A Nanobody Against a Citrate Lyase Acyl Carrier Protein

The surface covered by this nanobody was a mostly helical face of the citrate lyase acyl carrier protein from Sporomusaceae, where hydrophobic side chains lay among charged ones. All structures and outcomes described here, however plausible, were computed rather than measured.

Target sequence: MVLQTTAQAGTLESSDVMITVSPLPAGSGVEMELTSVVMKQYGEQIRSLMLEMLQEAQLTDVKLLVNDRGALECTLRARLTTALRRSCDEA

Starting nanobody: QVQLVESGGGLVQAEGSLRLSCLVSGDTIEYYPMGWYRQAPGKQREFVARIGFLGRPEYADSVRGRFTISKDNSKKTLYLQMGSLQPEDTAVYYCRLYALYDYWGQGTQVTVSS

The predicted pose of the binder on its target:
Amino acid sequence: MVLQTTAQAGTLESSDVMITVSPLPAGSGVEMELTSVVMKQYGEQIRSLMLEMLQEAQLTDVKLLVNDRGALECTLRARLTTALRRSCDEA
Amino acid sequence: QVQLVESGGGLVQAEGSLRLSCLVSGDTIEYYPMGWYRQAPGKQREFVARIGFLGRPEYADSVRGRFTISKDNSKKTLYLQMGSLQPEDTAVYYCRLYALYDYWGQGTQVTVSS
Repeated sequence: MVLQTTAQAGTLESSDVMITVSPLPAGSGVEMELTSVVMKQYGEQIRSLMLEMLQEAQLTDVKLLVNDRGALECTLRARLTTALRRSCDEA
Repeated sequence: QVQLVESGGGLVQAEGSLRLSCLVSGDTIEYYPMGWYRQAPGKQREFVARIGFLGRPEYADSVRGRFTISKDNSKKTLYLQMGSLQPEDTAVYYCRLYALYDYWGQGTQVTVSS
């Protein structure tokens, strides 16, 4: 998977998550900013999930902004998947 | 309420083929990795194959080249096409959905006779 542009999915509504993905120059690594209404309880799990999905997508140089409003796992996965697909689309 | 139900197991002769199915009820499988494991009598459950949420497959060395994992998101079904079957492939095969709380099927018996 190769990111072409900055893309976003989701909302800041309750039980949703807003995810923004951007390509970074080669060698940059993953830059993640995570904000969550459940940060103390689930912040580490959310971070690990995001990193695992980026690794599965074979993405090594990515900026990821995650603004979580209490999303369920299925929502987190859906929004990141959609953001990644949108970033790869030539539209 | 996610449930996984395997099917397609049975008795087959060595060098034969079988296709296992795992039907998932309750939710979409599109955004989840899924996999197959197996357990022979007296052995630990072992990894067979996994397909990532983007469709990239991964196989145990013992089945690489003989087995093919695939996932049909619209049918909520995971498949394992097993070819060139040998007696050592005899086991109960389990479907797994990789989530924060993993879901497992009940298993389907595969028996390969010589």

Residues were numbered sequentially along each chain, without an antibody numbering scheme. The binder's CDR1 loop lay along the target helix running from Glu73 to Arg85. CDR2 covered target Met53 and its neighbors, while CDR3 made main-chain hydrogen bonds to target Glu73 and Arg77. Each mutant was compared with the parent sequence, meaning the best design up to that point.

The first mutant, R56Y, replaced a CDR2 arginine that rested against target Gln58. It was predicted to be neutral and was not kept. The tyrosine found no lasting partner. Elsewhere, binder Tyr32 and Phe53 gained hydrogen bonds while binder Glu30 lost its salt bridge to target Arg85, changes that may have offset one another.

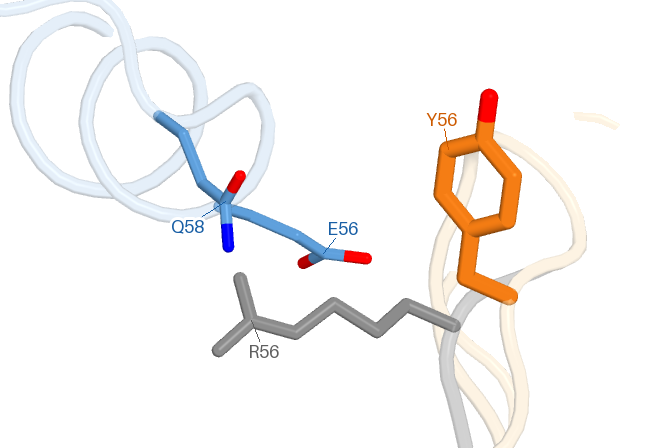
R56Y near target Glu56 and Gln58, with the old side chain in gray, the new one in orange and target residues in blue. Dashes in these pictures mark polar contacts in a single prediction; a bond that most other predictions lack is treated as absent in the text.

L54M, A99N and L100I were made together. Binder Leu54 had touched target Met1 and Ala57, Ala99 had grazed target Glu73 and Arg77, and Leu100 had both leaned on and hydrogen-bonded to that glutamate. The mutant underperformed badly in silico. It had no reliable binding pose, so the loss could not be traced to one substitution.

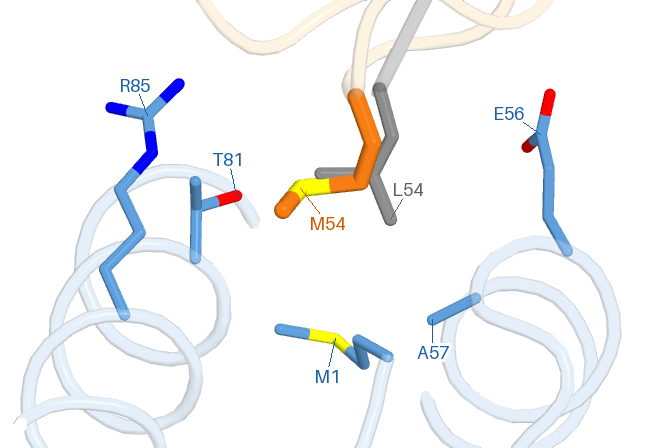
L54M with target Met1, Glu56, Ala57, Thr81 and Arg85.

F53L and Y98M removed two binder rings. Phe53 had nestled against target Met53, Glu56 and Thr81, whereas Tyr98 had bonded to target Arg77 through its backbone. The pair was predicted to be strongly deleterious, and no clear interface emerged. Since methionine can make the same backbone bond, the lost ring at position 53 was the likelier cause.

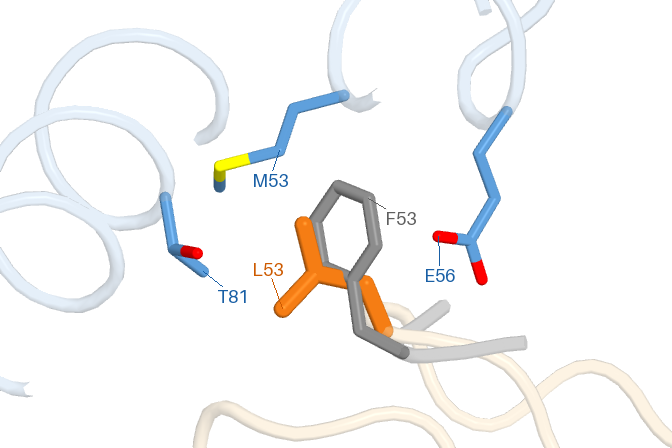
F53L beside target Met53, Glu56 and Thr81.

E30Y replaced the CDR1 glutamate that paired with target Arg85. This single substitution was predicted to destabilize the complex greatly. The tyrosine made no persistent contact. Losing a negative charge near the arginine may have mattered, although the salt bridge itself had vanished in R56Y without a net penalty.

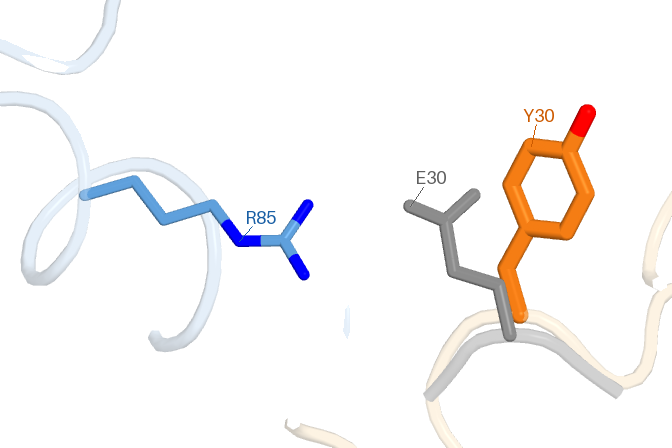
E30Y and target Arg85.

E30K put a positive charge in place of the same partner of target Arg85. It was predicted to be very harmful, and the nanobody could not be placed with confidence. Repulsion between lysine and arginine was a plausible reason, and both substitutions suggested a preference for an acid here.

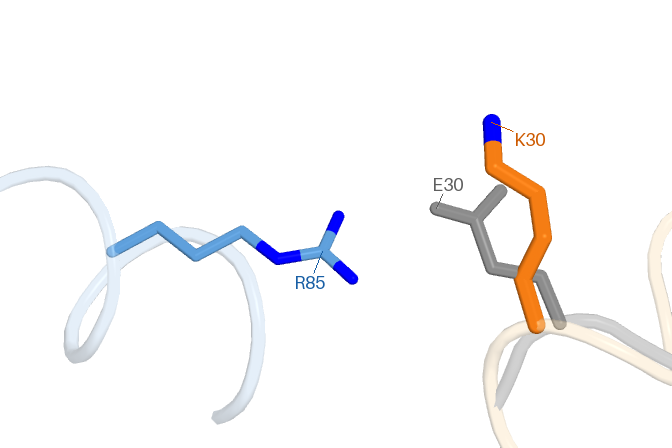
E30K and target Arg85.

Y31F, Y32Q and F53I altered three aromatic binder residues. Tyr31 had covered target Arg77, Ala78 and Thr81, Tyr32 had covered target Glu73, Cys74 and Arg77, and Phe53 had occupied the patch around target Met53. In silico, the mutant underperformed by a wide margin. Its orientation was uncertain, perhaps because glutamine and isoleucine could not replace the broad faces of two rings.

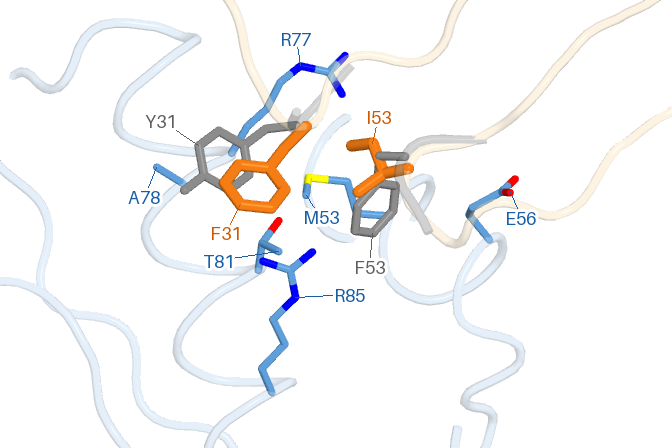
Y31F and F53I among target Met53, Glu56, Arg77, Ala78 and Thr81.

Another mutant combined D27N, Y31V and L100P. Binder Asp27 had only brushed target Cys74, while Tyr31 and Leu100 had supplied packing and backbone bonds to target Arg77 and Glu73, respectively. The set was predicted to be severely deleterious and gave no dependable pose. Valine offers less surface than tyrosine, and proline lacks a backbone NH, so either could have contributed.

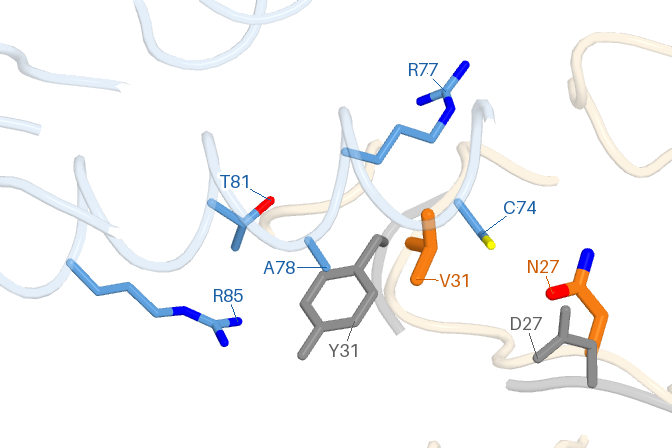
Y31V and D27N with target Cys74, Arg77, Ala78 and Thr81.

E30Y, Y32R and L100V changed the binder's partner for target Arg85 and two residues that lay against target Glu73. Together they were predicted to destabilize the complex sharply, leaving the binding mode undefined. E30Y had been damaging alone, so little could be inferred about the other two.

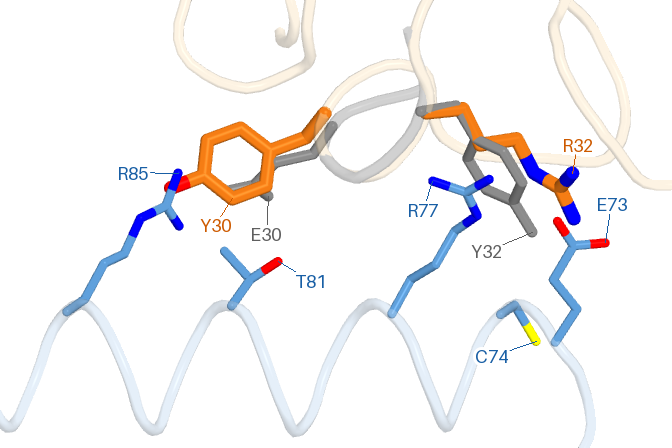
Y32R and E30Y with target Glu73, Cys74, Arg77 and Arg85.

A99S, still made on the starting nanobody, added a hydroxyl to the CDR3 alanine that scarcely reached target Glu73 and Arg77. It was predicted to be beneficial, and the mutant became the parent sequence. Binder Ser99 hydrogen-bonded to target Glu73, Tyr32 to the backbone of target Cys74, and the Phe53 backbone to target Glu56. A small donor probably suited the nearby carboxylate because it added a bond with little extra bulk.

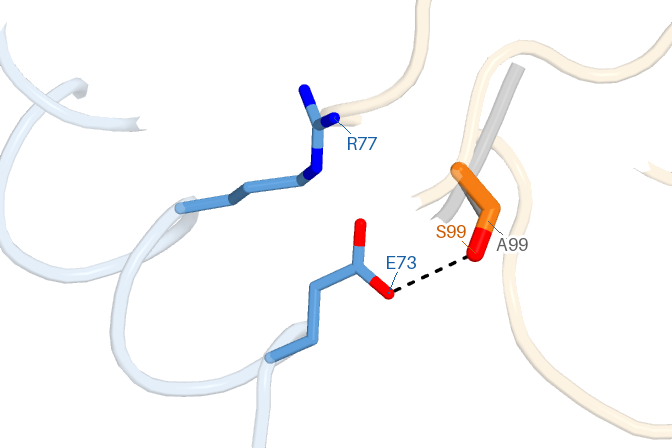
A99S beside target Glu73 and Arg77.

F53Y added a hydroxyl to the binder ring that sat against target Met53, Glu56 and Thr81. The substitution was predicted to be highly harmful. No convincing pose was found, possibly reflecting the cost of burying a polar group without a well-placed partner.

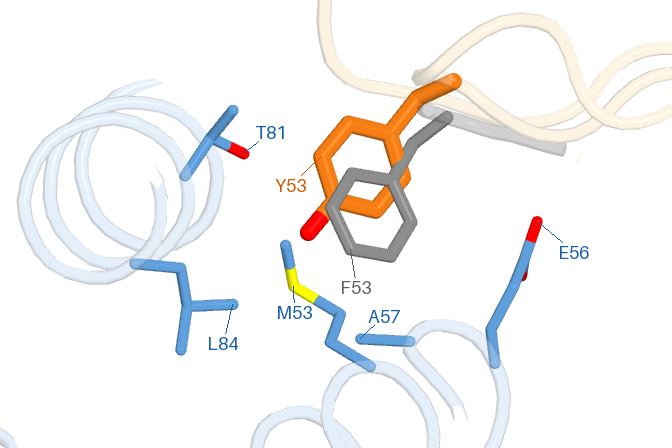
F53Y with target Met53, Glu56, Ala57, Thr81 and Leu84.

F53Y was then combined with E58Q and Y98E. Binder Glu58 had made no stable target contact, and Tyr98 had offered its backbone to target Arg77. This mutant outperformed the parent sequence in silico, and all three substitutions were carried forward. Binder Tyr53 kept the phenylalanine's contacts and added a hydrogen bond to the backbone of target Met53. Binder Glu98 retained the main-chain bond, and binder Gln58 remained unpartnered.

The tyrosine's effect therefore seemed to depend on one or both companions. An acid near target Arg77 might have favored a pose in which the hydroxyl was satisfied, but the contacts did not explain the reversal.

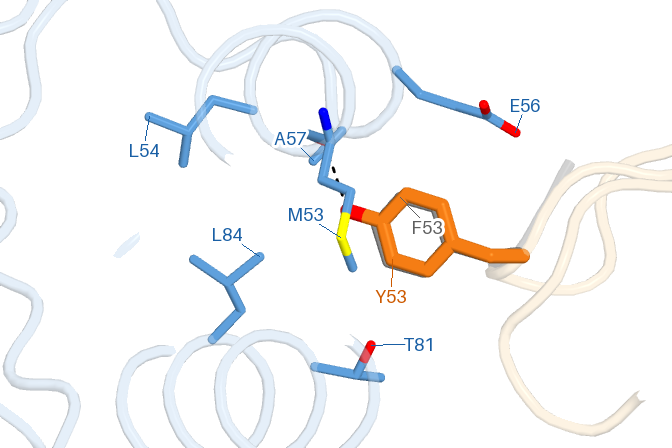
F53Y among target Met53, Leu54, Glu56, Ala57, Thr81 and Leu84.

L100P, this time alone, replaced the leucine that touched target Glu73 and bonded to it through the main chain. It was predicted to destabilize the complex severely, and the nanobody had no settled position. Proline cannot donate a backbone hydrogen bond and may also have distorted CDR3.

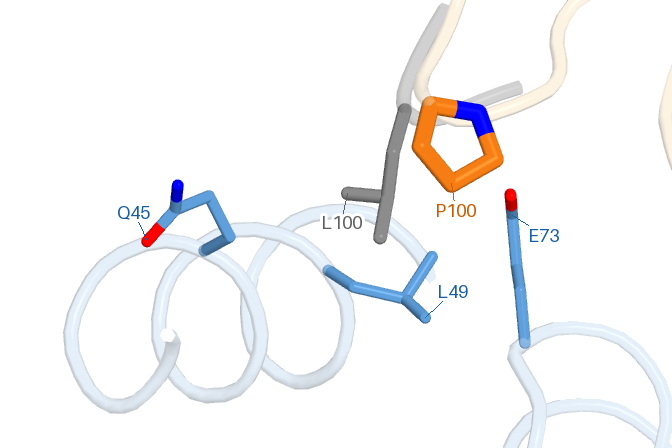
L100P near target Gln45, Leu49 and Glu73.

Y32F and L100F removed the binder hydroxyl bonded to the backbone of target Cys74 and enlarged the residue against target Glu73. The combination was predicted to be strongly deleterious. No trustworthy interface was obtained, so the missing hydroxyl and a poorly fitting ring both remained possible causes.

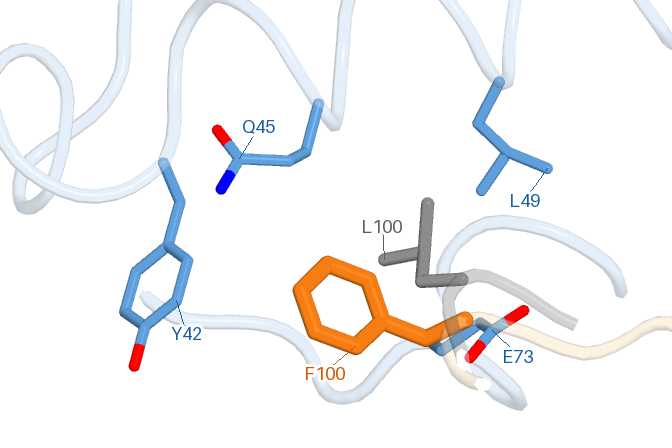
L100F with target Tyr42, Gln45, Leu49 and Glu73.

P57T and L100W changed a binder proline with no regular target contact and the leucine whose only partner was target Glu73. They were predicted to stabilize the complex, and both entered the parent sequence. Binder Trp100 kept the backbone bond and spread across target Gln45, Ile46, Leu49, Glu73 and Leu76, while binder Thr57 made no lasting contact.

The salt bridge from binder Glu30 to target Arg85, which came and went between models, reappeared. Binder Tyr32 and Tyr53 lost their hydrogen bonds to target Cys74 and Glu56, respectively. The large indole covering a mostly hydrophobic patch was a plausible source of the gain, although L100W was never tested alone.

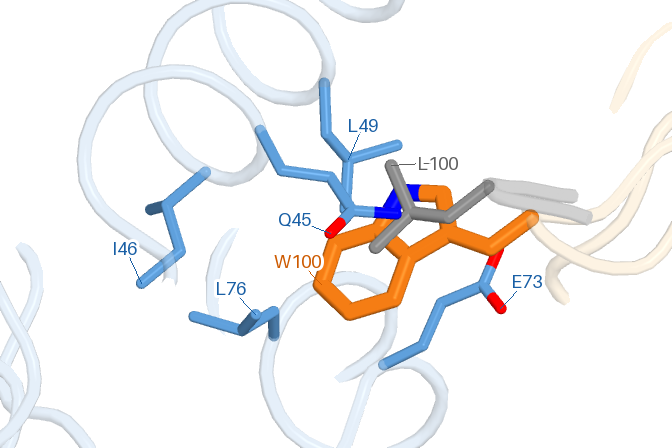
L100W with target Gln45, Ile46, Leu49, Glu73 and Leu76.

L54N and W100N put small amides in place of the leucine against target Met1 and Ala57 and the tryptophan on the patch around target Leu49. The mutant underperformed heavily in silico and lacked a well-defined pose. Asparagine was probably too short and polar to cover one or both surfaces.

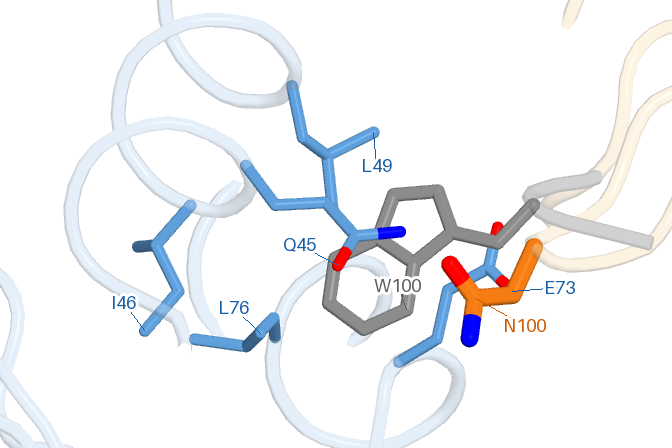
W100N with target Gln45, Ile46, Leu49, Glu73 and Leu76.

Y31W, Y53M and L54T replaced the tyrosine over target Arg77, Ala78 and Thr81, the tyrosine bonded to target Met53, and the leucine beside target Met1 and Ala57. They were predicted to be very harmful. Binder Trp31 preserved the earlier contacts, but the new methionine lost the hydrogen bond and no longer reached target Thr81, and binder Thr54 lost target Met1. Thinner CDR2 packing was the likely reason, though no substitution was isolated.

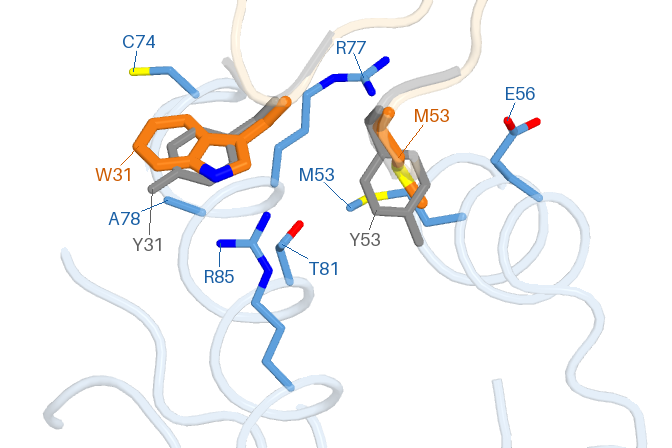
Y31W and Y53M among target Met53, Glu56, Arg77, Ala78 and Thr81.

The best design overall thus carried F53Y, P57T, E58Q, Y98E, A99S and L100W, and it far outperformed the starting nanobody in silico. Its interface was predicted with confidence and also included salt bridges from binder Arg50 and Arg56 to target Glu56.

Final nanobody: QVQLVESGGGLVQAEGSLRLSCLVSGDTIEYYPMGWYRQAPGKQREFVARIGYLGRTQYADSVRGRFTISKDNSKKTLYLQMGSLQPEDTAVYYCRLESWYDYWGQGTQVTVSS

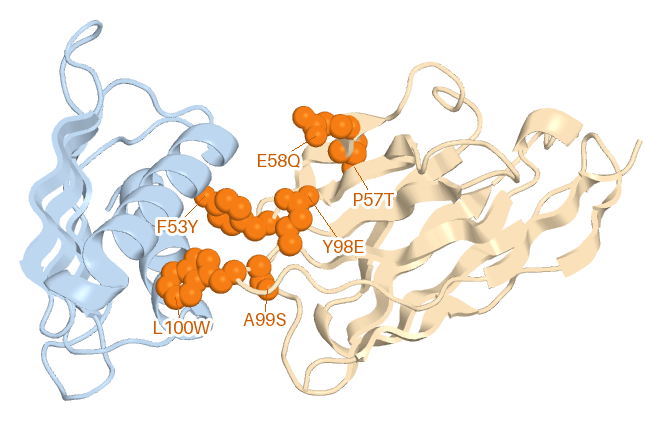
The whole final complex, with the target in pale blue, the binder in pale orange and the side chains that differ from the start as orange spheres.

The predictions favored a binder that laid aromatic side chains across this target's helices: tyrosines at 31 and 32 around target Arg77, a ring at 53 between target Met53 and Thr81, and tryptophan at 100 against target Ile46, Leu49 and Leu76. Tyrosine at binder position 53 was favored only alongside E58Q and Y98E. Around this core, the preferred binder had a hydrophobic leucine at 54, a small hydrogen-bond donor at 99, an acid at 30 facing target Arg85, and arginines at 50 and 56 facing target Glu56. The predictions disfavored tyrosine or lysine at binder position 30 and proline at 100. On the weaker evidence of combined substitutions, they also argued against removing the binder's rings at 31, 32 and 53 or placing small polar residues at 54 and 100.